# Mutating a minibinder against the thioesterase FadM

The target, long-chain acyl-CoA thioesterase FadM: MQRFKEQHPIHTDITVAWADMDALQHVNNVVYLRYFEIARIDFLNKINQFDTIKPGDVGPVISENNIRYKRPVTFPDTLTVGITISDIKSDRFMMNYSVYSHAQQAVTTTGYSQVVMFDFKTGQKAAITEPLLSALHQFA

The starting minibinder, 90 residues long: SKAILEELARMFKMSFLMSSDNASEYIVEEIIEFLEEVKESIESGGSGEYGGENKEENIKYVEKMISLLKQKNRFEAMKVFVEWVEFLEN

Predicted starting complex, target first:
């Protein structure tokens, strides 16, 4: 746990709800996408990059997701979802997720999202903004 | 008045950060419901700066966004939202 939090300076705790499980009594695979959503929003808030933007501002759009399931998660549990950043390019970057199960004391699930910057005024892809670029390099 | 524009911007941004089409569609329905409330308020004279001389034009922007969102065209609806903000600022 302590090493996981050191490897993921930004992380989000999520309590597994009984309702998150499917008929096989493991967290439904699709629910992990919701855990990633929660962690992604929390990450952006913690780096002060999820401000209300004026229309026409450049903003992030998810273009791709991937999930790899190593061990099923069950209720009760607390998960710590860590995010790191990789593959920073002119108009996009990767968010990498790791899910640590407190009950199993292990990473159970990994994945990534490709994030593409988009100029909503023009409808075109755009460069990563300087404030965001600077913040992303701190977590690469 | 700025609160309406700020809330719309937040909801649009959230819809682009969801992991799935189903999650995005739930937020789009919330945007549509919010826009219908805004339209009704403008029509009834309850929305101050959105009424008056620009009432008809503001209603046109709102209706266009609703139509595009119902057609599952979030990007074009967001573009219309940008145009509406620029109209209101001028």
């Amino acid at each position: 746990m302590q090493r996981f939090k050191e490897q993921h300076p930004i992380h989000t705790d999520i309590t597994v709800a009984w309702a998150d499980m499917d008929a096989l009594q493991h967290v439904n695979n699709v629910v992990y996408l919701r855990y990633f959503e929660i962690a992604r929003i929390d990450f952006l808030n913690k780096i002060n990059q999820f401000d209300t933007i004026k229309p026409g501002d450049v903003g992030p759009v998810i273009s791709e997701n991937n999930i790899r399931y190593k061990r099923p998660v069950t209720f009760p549990d607390t998960l710590t979802v860590g995010i790191t950043i990789s593959d920073i390019k002119s108009d996009r970057f990767m968010m990498n997720y790791s899910v640590y199960s407190h009950a199993q004391q292990a990473v159970t699930t990994t994945g990534y999202s490709q994030v593409v910057m988009f100029d909503f005024k023009t409808g075109q892809k755009a460069a990563i903004t300087e404030p965001l670029l600077s913040a992303l390099h701190q977590f690469a | 008045s700025k609160a309406i524009l700020e809330e719309l911007a937040r909801m649009f941004k959230m819809s682009f950060l969801m992991s799935s089409d189903n999650a995005s569609e739930y937020i789009v329905e919330e945007i549509i419901e919010f826009l219908e409330e805004v339209k009704e308020s403008i029509e009834s004279g309850g929305s101050g700066e959105y009424g008056g001389e620009n009432k008809e034009e503001n209603i046109k922007y709102v209706e266009k966004m609703i139509s595009l969102l119902k057609q599952k065209n979030r990007f074009e609806a967001m573009k219309v939202f940008v145009e509406w903000v620029e109209f209101l600022e001028n």

The site on FadM combined a hydrophobic patch (I41, L44, F50, P60, I62), a neighbouring nonpolar surface (V61, F118, F120) and a polar cluster (E37, R40, N65). The binder's first helix placed M14 and L17 on the patch and F16 on the neighbouring surface, while S19, in the following loop, hydrogen bonded to the cluster. Its fourth helix, from F75 to E86, lay against target P55, G56, F118, F120 and K121.

All structures and outcomes described here were computed, and none was measured in a laboratory. Each variant was built from, and compared with, the best design at that point, called the parent sequence.

## A9S + S24I

A9S + S24I scored above the starting design and became the parent sequence. In helix 1, A9 had only grazed target T52 and I53, whereas serine rested against target P55. Position 24, in helix 2, made no lasting contact either way. Elsewhere, binder R10 gained target T52, binder M18 gained target I41, and binder S19 traded its contacts with target L33 for a side-chain hydrogen bond to N65. The helix and loop may have settled more favourably, but neither mutation could be credited alone.

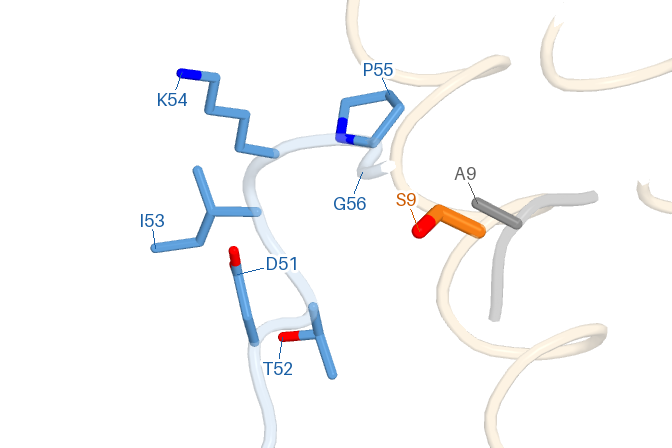
A9S beside target T52, I53 and P55, with the old side chain in gray, the new one in orange and target residues in blue. Dashes in these pictures mark polar contacts in a single prediction; the text goes by what most predictions agree on, which may be fewer bonds.

## L17E + M18N + S20Y

Predicted binding was greatly reduced by L17E + M18N + S20Y, and the binder could not be reliably placed. L17 had occupied the hydrophobic patch, while in the loop M18 had lain against target E37 and I41, and S20 had hydrogen bonded to that same glutamate. Burying a charge among nonpolar side chains is costly, making L17E a plausible cause, though the loop mutations may have contributed.

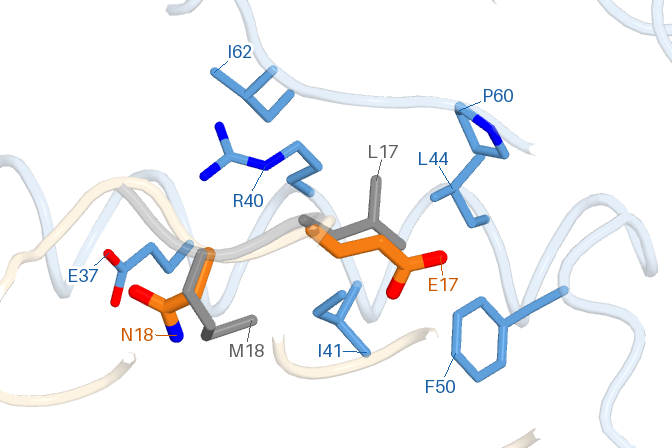
L17E and M18N, overlaid on the parent's pose, near target E37, I41, L44 and F50.

## E6R + F16M + S20T

With E6R + F16M + S20T, the modelled interaction got weaker. Methionine at position 16 preserved the backbone hydrogen bond with target I62 and the contact with F120, but lost V61. Threonine at 20 touched target L33 but gave up the side-chain hydrogen bond to E37, and position 6 stayed peripheral. Target T52 gained a hydrogen bond from binder K13 and lost contact with binder R10. Removing either the aromatic ring or the serine's bond could have explained the decline.

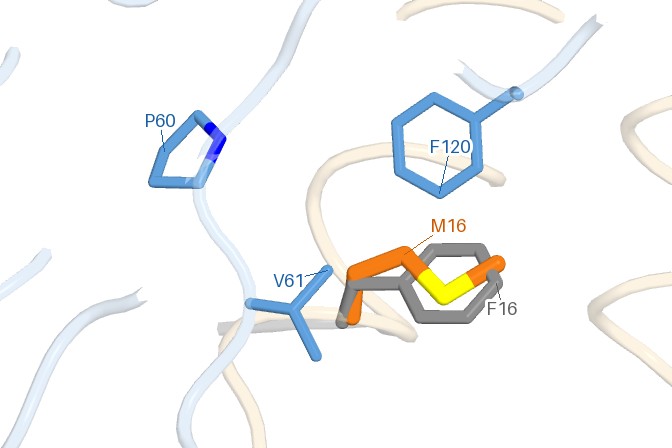
F16M beside target P60, V61 and F120.

## F75N + M78L + E86D

The helix 4 variant F75N + M78L + E86D scored far below the parent sequence and gave no dependable complex. F75 had covered target V61, F118 and F120, with binder M78 also touching the last of these. E86 had formed a salt bridge with target K121. A small polar amide was probably a poor substitute for the ring, and the shorter aspartate may have struggled to reach the lysine.

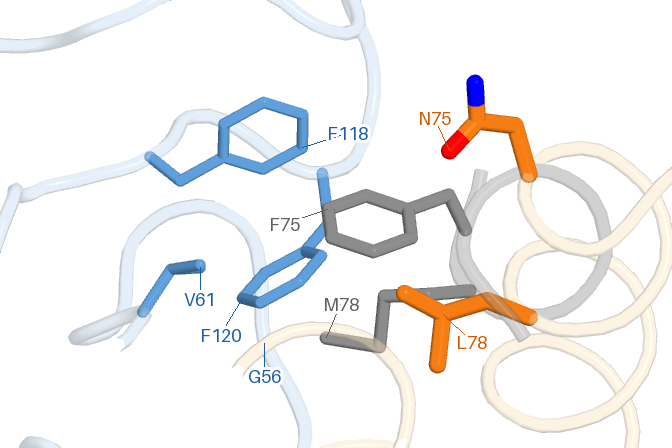
F75N and M78L with target V61, F118 and F120.

## K13N + L17Q + V82Q

K13N + L17Q + V82Q made the modelled interaction much weaker, leaving the binder's position uncertain. K13 had touched target F50 and hydrogen bonded to the backbone of D51, while binder V82 had only skimmed the surface. Although uncharged, glutamine at 17 offered a polar group to the hydrophobic patch. That mismatch and the shorter reach at 13 were both likely liabilities.

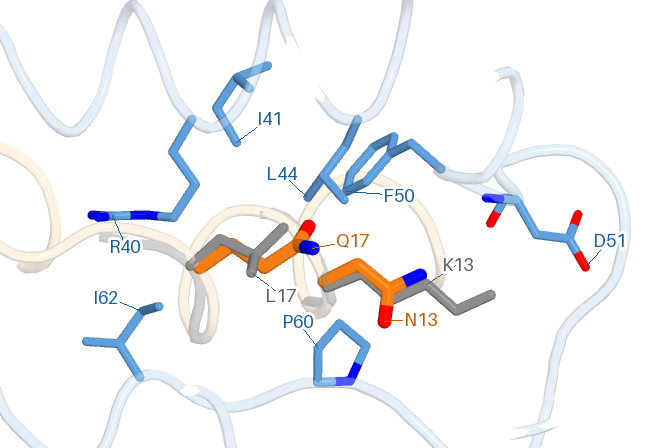
L17Q and K13N, superimposed on the parent's pose, near target I41, F50, D51 and P60.

## K13S + A23I

The pair K13S + A23I sharply reduced predicted binding, and no trustworthy arrangement emerged. Serine was probably too short to reproduce the lysine's contacts with target F50 and D51. In helix 2, isoleucine added nonpolar bulk where A23 had just brushed the charged target residue E37. The two effects could not be separated.

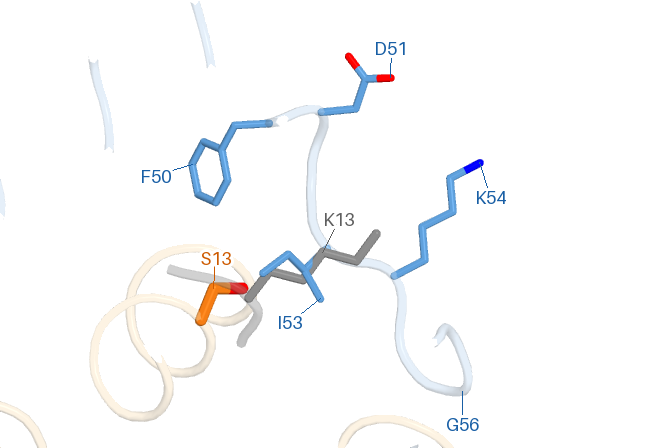
K13S near target F50, D51 and I53.

## L17Y + V82N + V85Y

L17Y + V82N + V85Y fell far below the parent sequence, with no well-defined binding geometry. Tyrosine is larger than leucine and ends in a hydroxyl, so it may have fitted poorly among target I41, L44 and P60. Helix 4 changed too, both at the marginal V82 and at V85, which had rested on target P55.

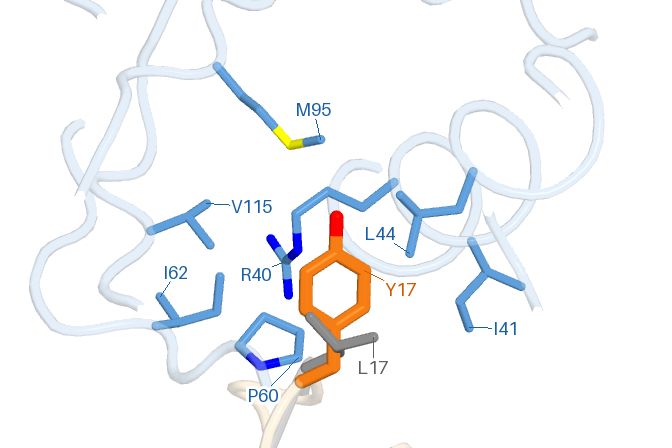
L17Y among target R40, I41, L44, P60 and I62.

## R10T

On its own, R10T reduced predicted binding. The arginine in helix 1 had leaned on target T52, whereas threonine made only a glancing contact with target F50. A short, β-branched residue has less reach and is less suited to a helix, which may have mattered, since the contact change alone was a thin explanation.

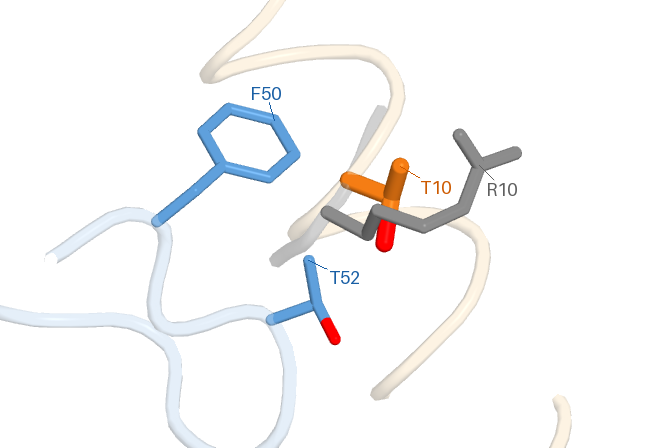
R10T with target F50 and T52.

## S9L

S9L left predicted binding essentially unchanged and was not kept. Leucine touched target K54 as well as P55, and binder S20 picked up target L33, while binder R10 lost target T52. Position 9 apparently had room for a larger side chain, but the added packing brought no net benefit.

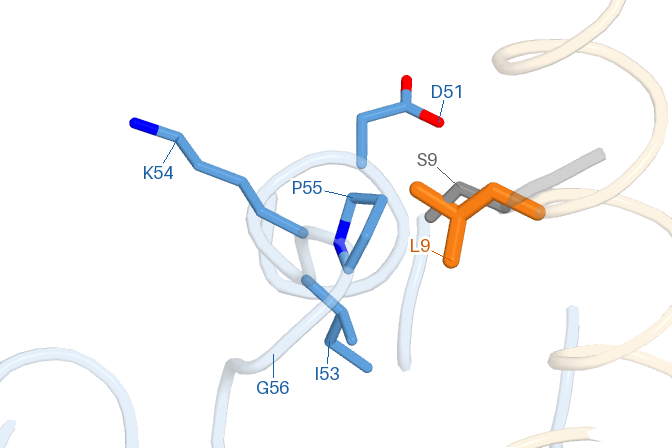
S9L alongside target I53, K54 and P55.

## A23S

The modelled interaction got stronger with A23S, which was carried forward. Where alanine had scarcely reached target E37, the serine hydroxyl formed a hydrogen bond with it. Binder S20 also gained target L33, and binder R10 lost target T52, a contact that was evidently dispensable. The likeliest source of the gain was a small donor set beside a carboxylate, adding a bond with little extra bulk.

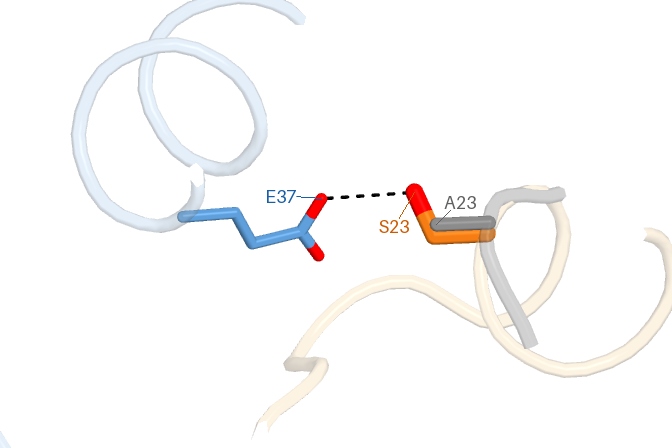
A23S next to target E37.

## S20I

S20I scored far below the new parent sequence, and its placement on FadM was unreliable. S20 had touched target L33 and hydrogen bonded to E37 through both backbone and side chain. Isoleucine removed the hydroxyl and introduced branched bulk. This single mutation suggested that the loop needed a small polar residue here.

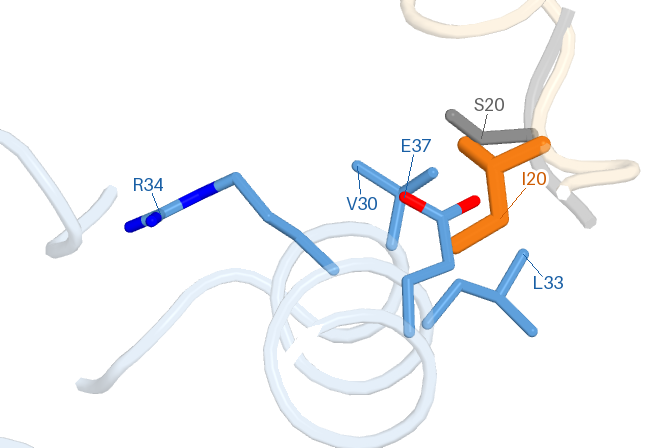
S20I, overlaid on the parent's pose, near target L33, R34 and E37.

## K13H + L17A + S20F

Predicted binding dropped steeply with K13H + L17A + S20F. Alanine at 17 retained the backbone hydrogen bond to target R40 and contact with F50, but lost I41, L44 and P60. Histidine at 13 touched target I53 and F120 without the lysine's bond to the I53 backbone. Phenylalanine at 20 met target R34 but lacked the side-chain bond to E37. The new packing seemingly could not repay an underfilled patch and missing hydrogen bonds.

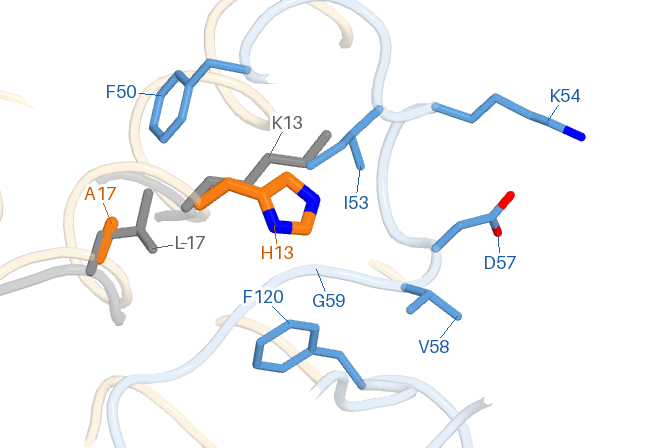
L17A and K13H with target F50, I53 and F120.

## F16Y

F16Y greatly weakened the modelled interaction, and no credible bound arrangement was found. F16 had sat against target V61 and F120 while its backbone paired with that of target I62. Because tyrosine differs only by a hydroxyl, the ring tip probably lay where there was no room, or no polar partner, for that group.

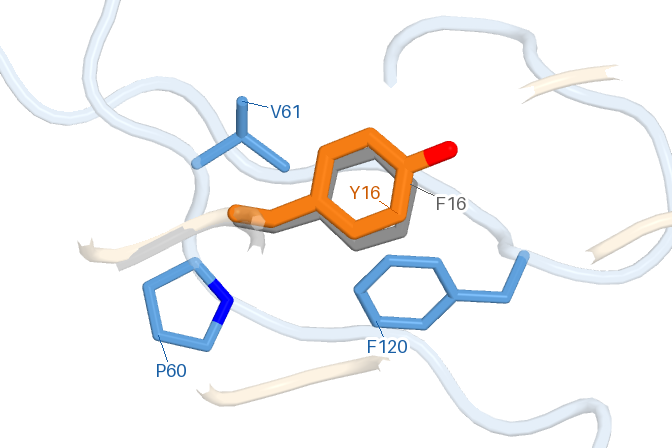
F16Y near target P60, V61 and F120.

## R10L + S19M + F75N

The variant R10L + S19M + F75N scored far below the parent sequence and could not be docked with confidence. R10 had by then been only a marginal contact. S19, however, had hydrogen bonded to target E37, R40 and N65, and methionine could not be expected to replace its hydroxyl. F75N again removed the ring from target V61, F118 and F120, so the cause remained ambiguous.

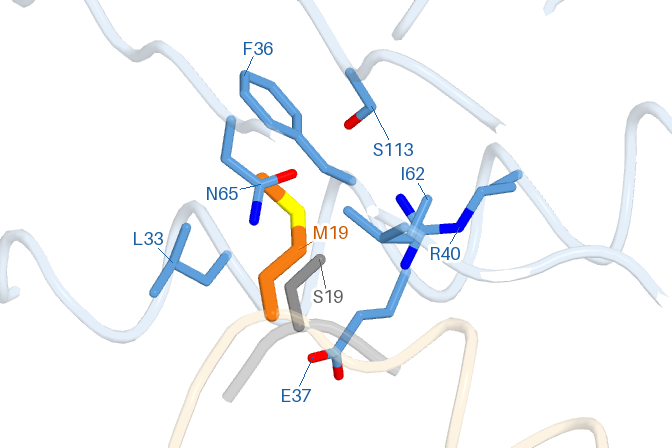
S19M among target E37, R40 and N65.

## K13R + E76K + E83D

Predicted binding was improved by K13R + E76K + E83D, and all three mutations entered the parent sequence. Arginine kept the lysine's contacts with target I53 and added a hydrogen bond to the F50 backbone and a salt bridge with D51. Its broad guanidinium group can serve several acceptors at once. In helix 4, D83 formed a salt bridge with target K121 where glutamate had made no stable contact, while position 76 remained off the interface. Either set of new interactions could have driven the gain.

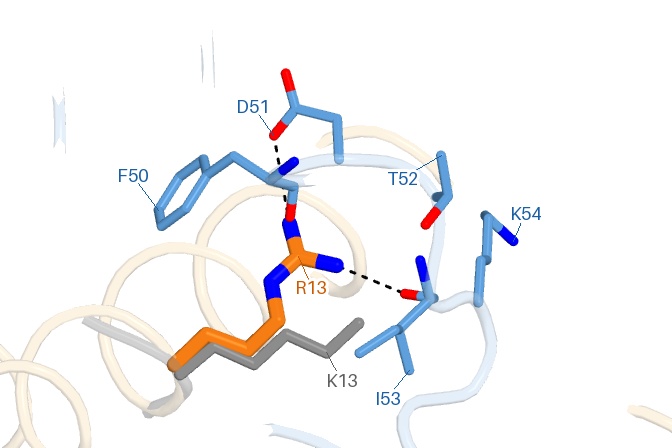
K13R beside target F50, D51 and I53.

## F16L + K79M

With F16L + K79M, the modelled interaction became far weaker. Leucine at 16 still touched target F120 but lost V61 and the backbone hydrogen bond with I62. Methionine at 79, in helix 4, kept target F120 but lost K121. The binder's loop also loosened: M18 left target I41, and S19 packing and an S20 hydrogen bond at target E37 disappeared. The ring may have helped position this whole segment, although K79M was not tested separately.

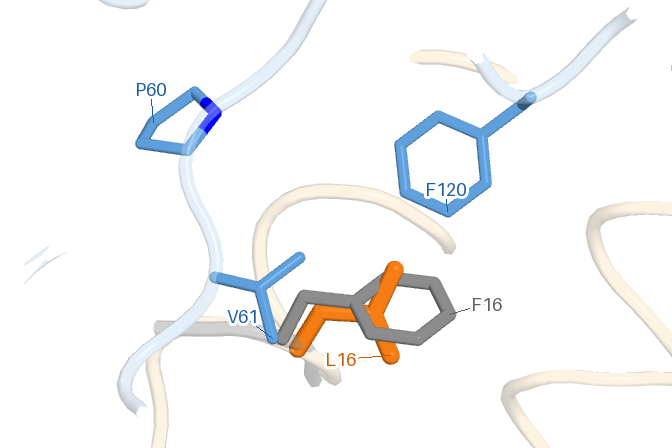
F16L with target P60, V61 and F120.

## M18H + K79W + D83K

M18H + K79W + D83K greatly reduced predicted binding and left the complex poorly defined. M18 had lain against target E37 and I41, and binder K79 against target F120 and K121. Both flexible side chains became rigid rings that may not have fitted. D83K also replaced a salt-bridge partner of target K121 with a potentially repulsive positive charge.

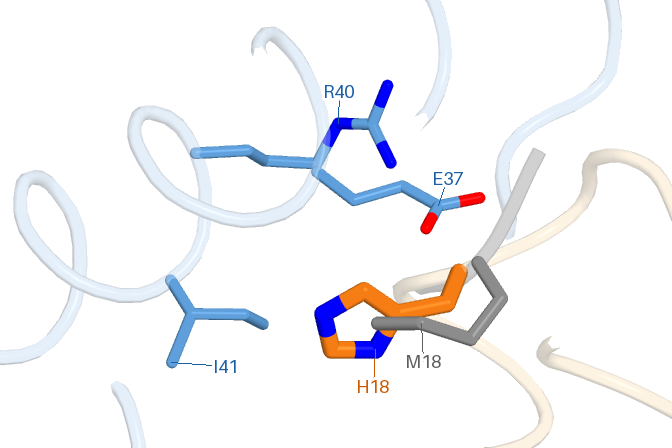
M18H, superimposed on the parent's pose, near target E37, R40 and I41.

## M14Y + L17V

M14Y + L17V scored far below the parent sequence. Tyrosine at 14 kept the methionine's partners, target I41 and F50. Valine at 17 retained target I41, P60 and the backbone bond to R40, but no longer packed against R40, L44 or F50. Binder M18 and S20 lost target I41 and L33, respectively. Valine was probably too short for the patch, though the bulkier tyrosine could also have shifted the helix.

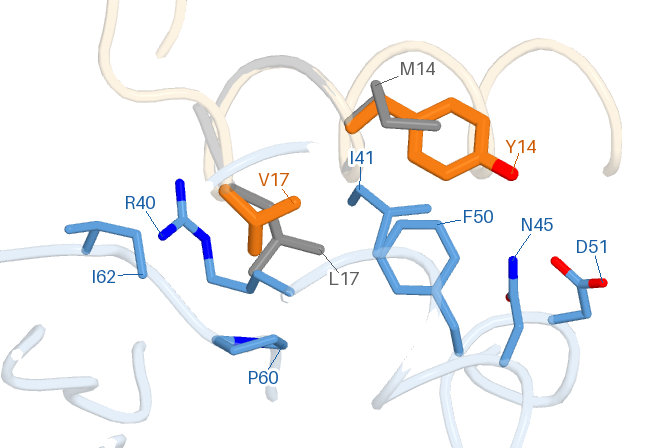
L17V and M14Y among target R40, I41, F50 and P60.

## S19Y + K79L + E86D

The modelled interaction got much weaker with S19Y + K79L + E86D, which yielded no reliable binding mode. Tyrosine was probably too large to take the serine's place between target E37, R40 and N65. The other mutations both altered residues that had contacted target K121, so the loss could not be assigned to position 19 alone.

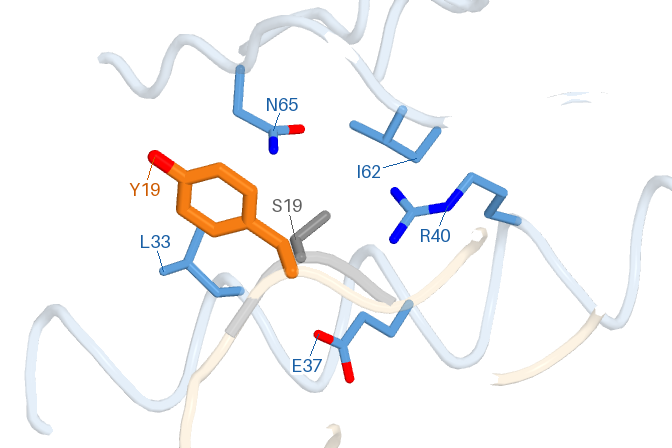
S19Y near target L33, E37, R40 and N65.

## The final design and what FadM asks of a binder

The best design carried A9S + K13R + A23S + S24I + E76K + E83D and scored far above the start, with a confidently predicted interface.

Its sequence: SKAILEELSRMFRMSFLMSSDNSIEYIVEEIIEFLEEVKESIESGGSGEYGGENKEENIKYVEKMISLLKQKNRFKAMKVFVDWVEFLEN

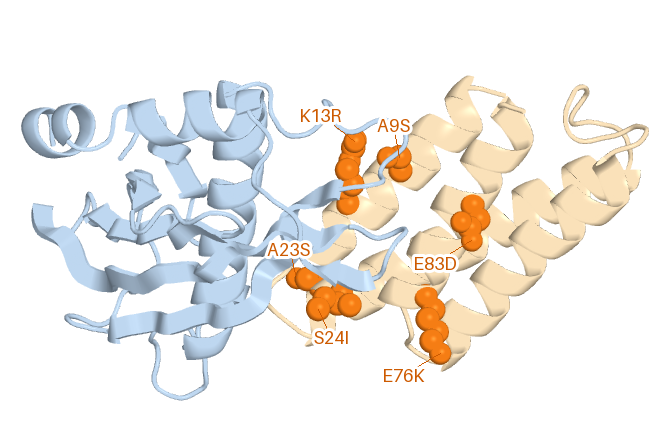
The final complex, with FadM in pale blue, the binder in pale orange and side chains that differ from the start as orange spheres.

The predictions favoured a closely fitted hydrophobic centre, with binder L17 on target I41, L44, F50 and P60, and binder F16 on target V61 and F120. Every variant that replaced either scored lower, although only F16Y was tested alone. Binder M14, M18 and F75 extended this packing, with their importance inferred only from combined mutations.

Around that centre, the predictions favoured serines at binder positions 19, 20 and 23, facing the polar cluster around target E37. They also favoured, as a combination, arginine at 13 for the target loop from F50 to I53 and aspartate at 83 for target K121. Position 9 accepted serine or leucine, while position 10 did better with arginine than threonine. The changes to avoid, by these predictions, were polar, shorter or bulkier residues at 17, removal or hydroxylation of the ring at 16, and large side chains in place of the serines beside target E37.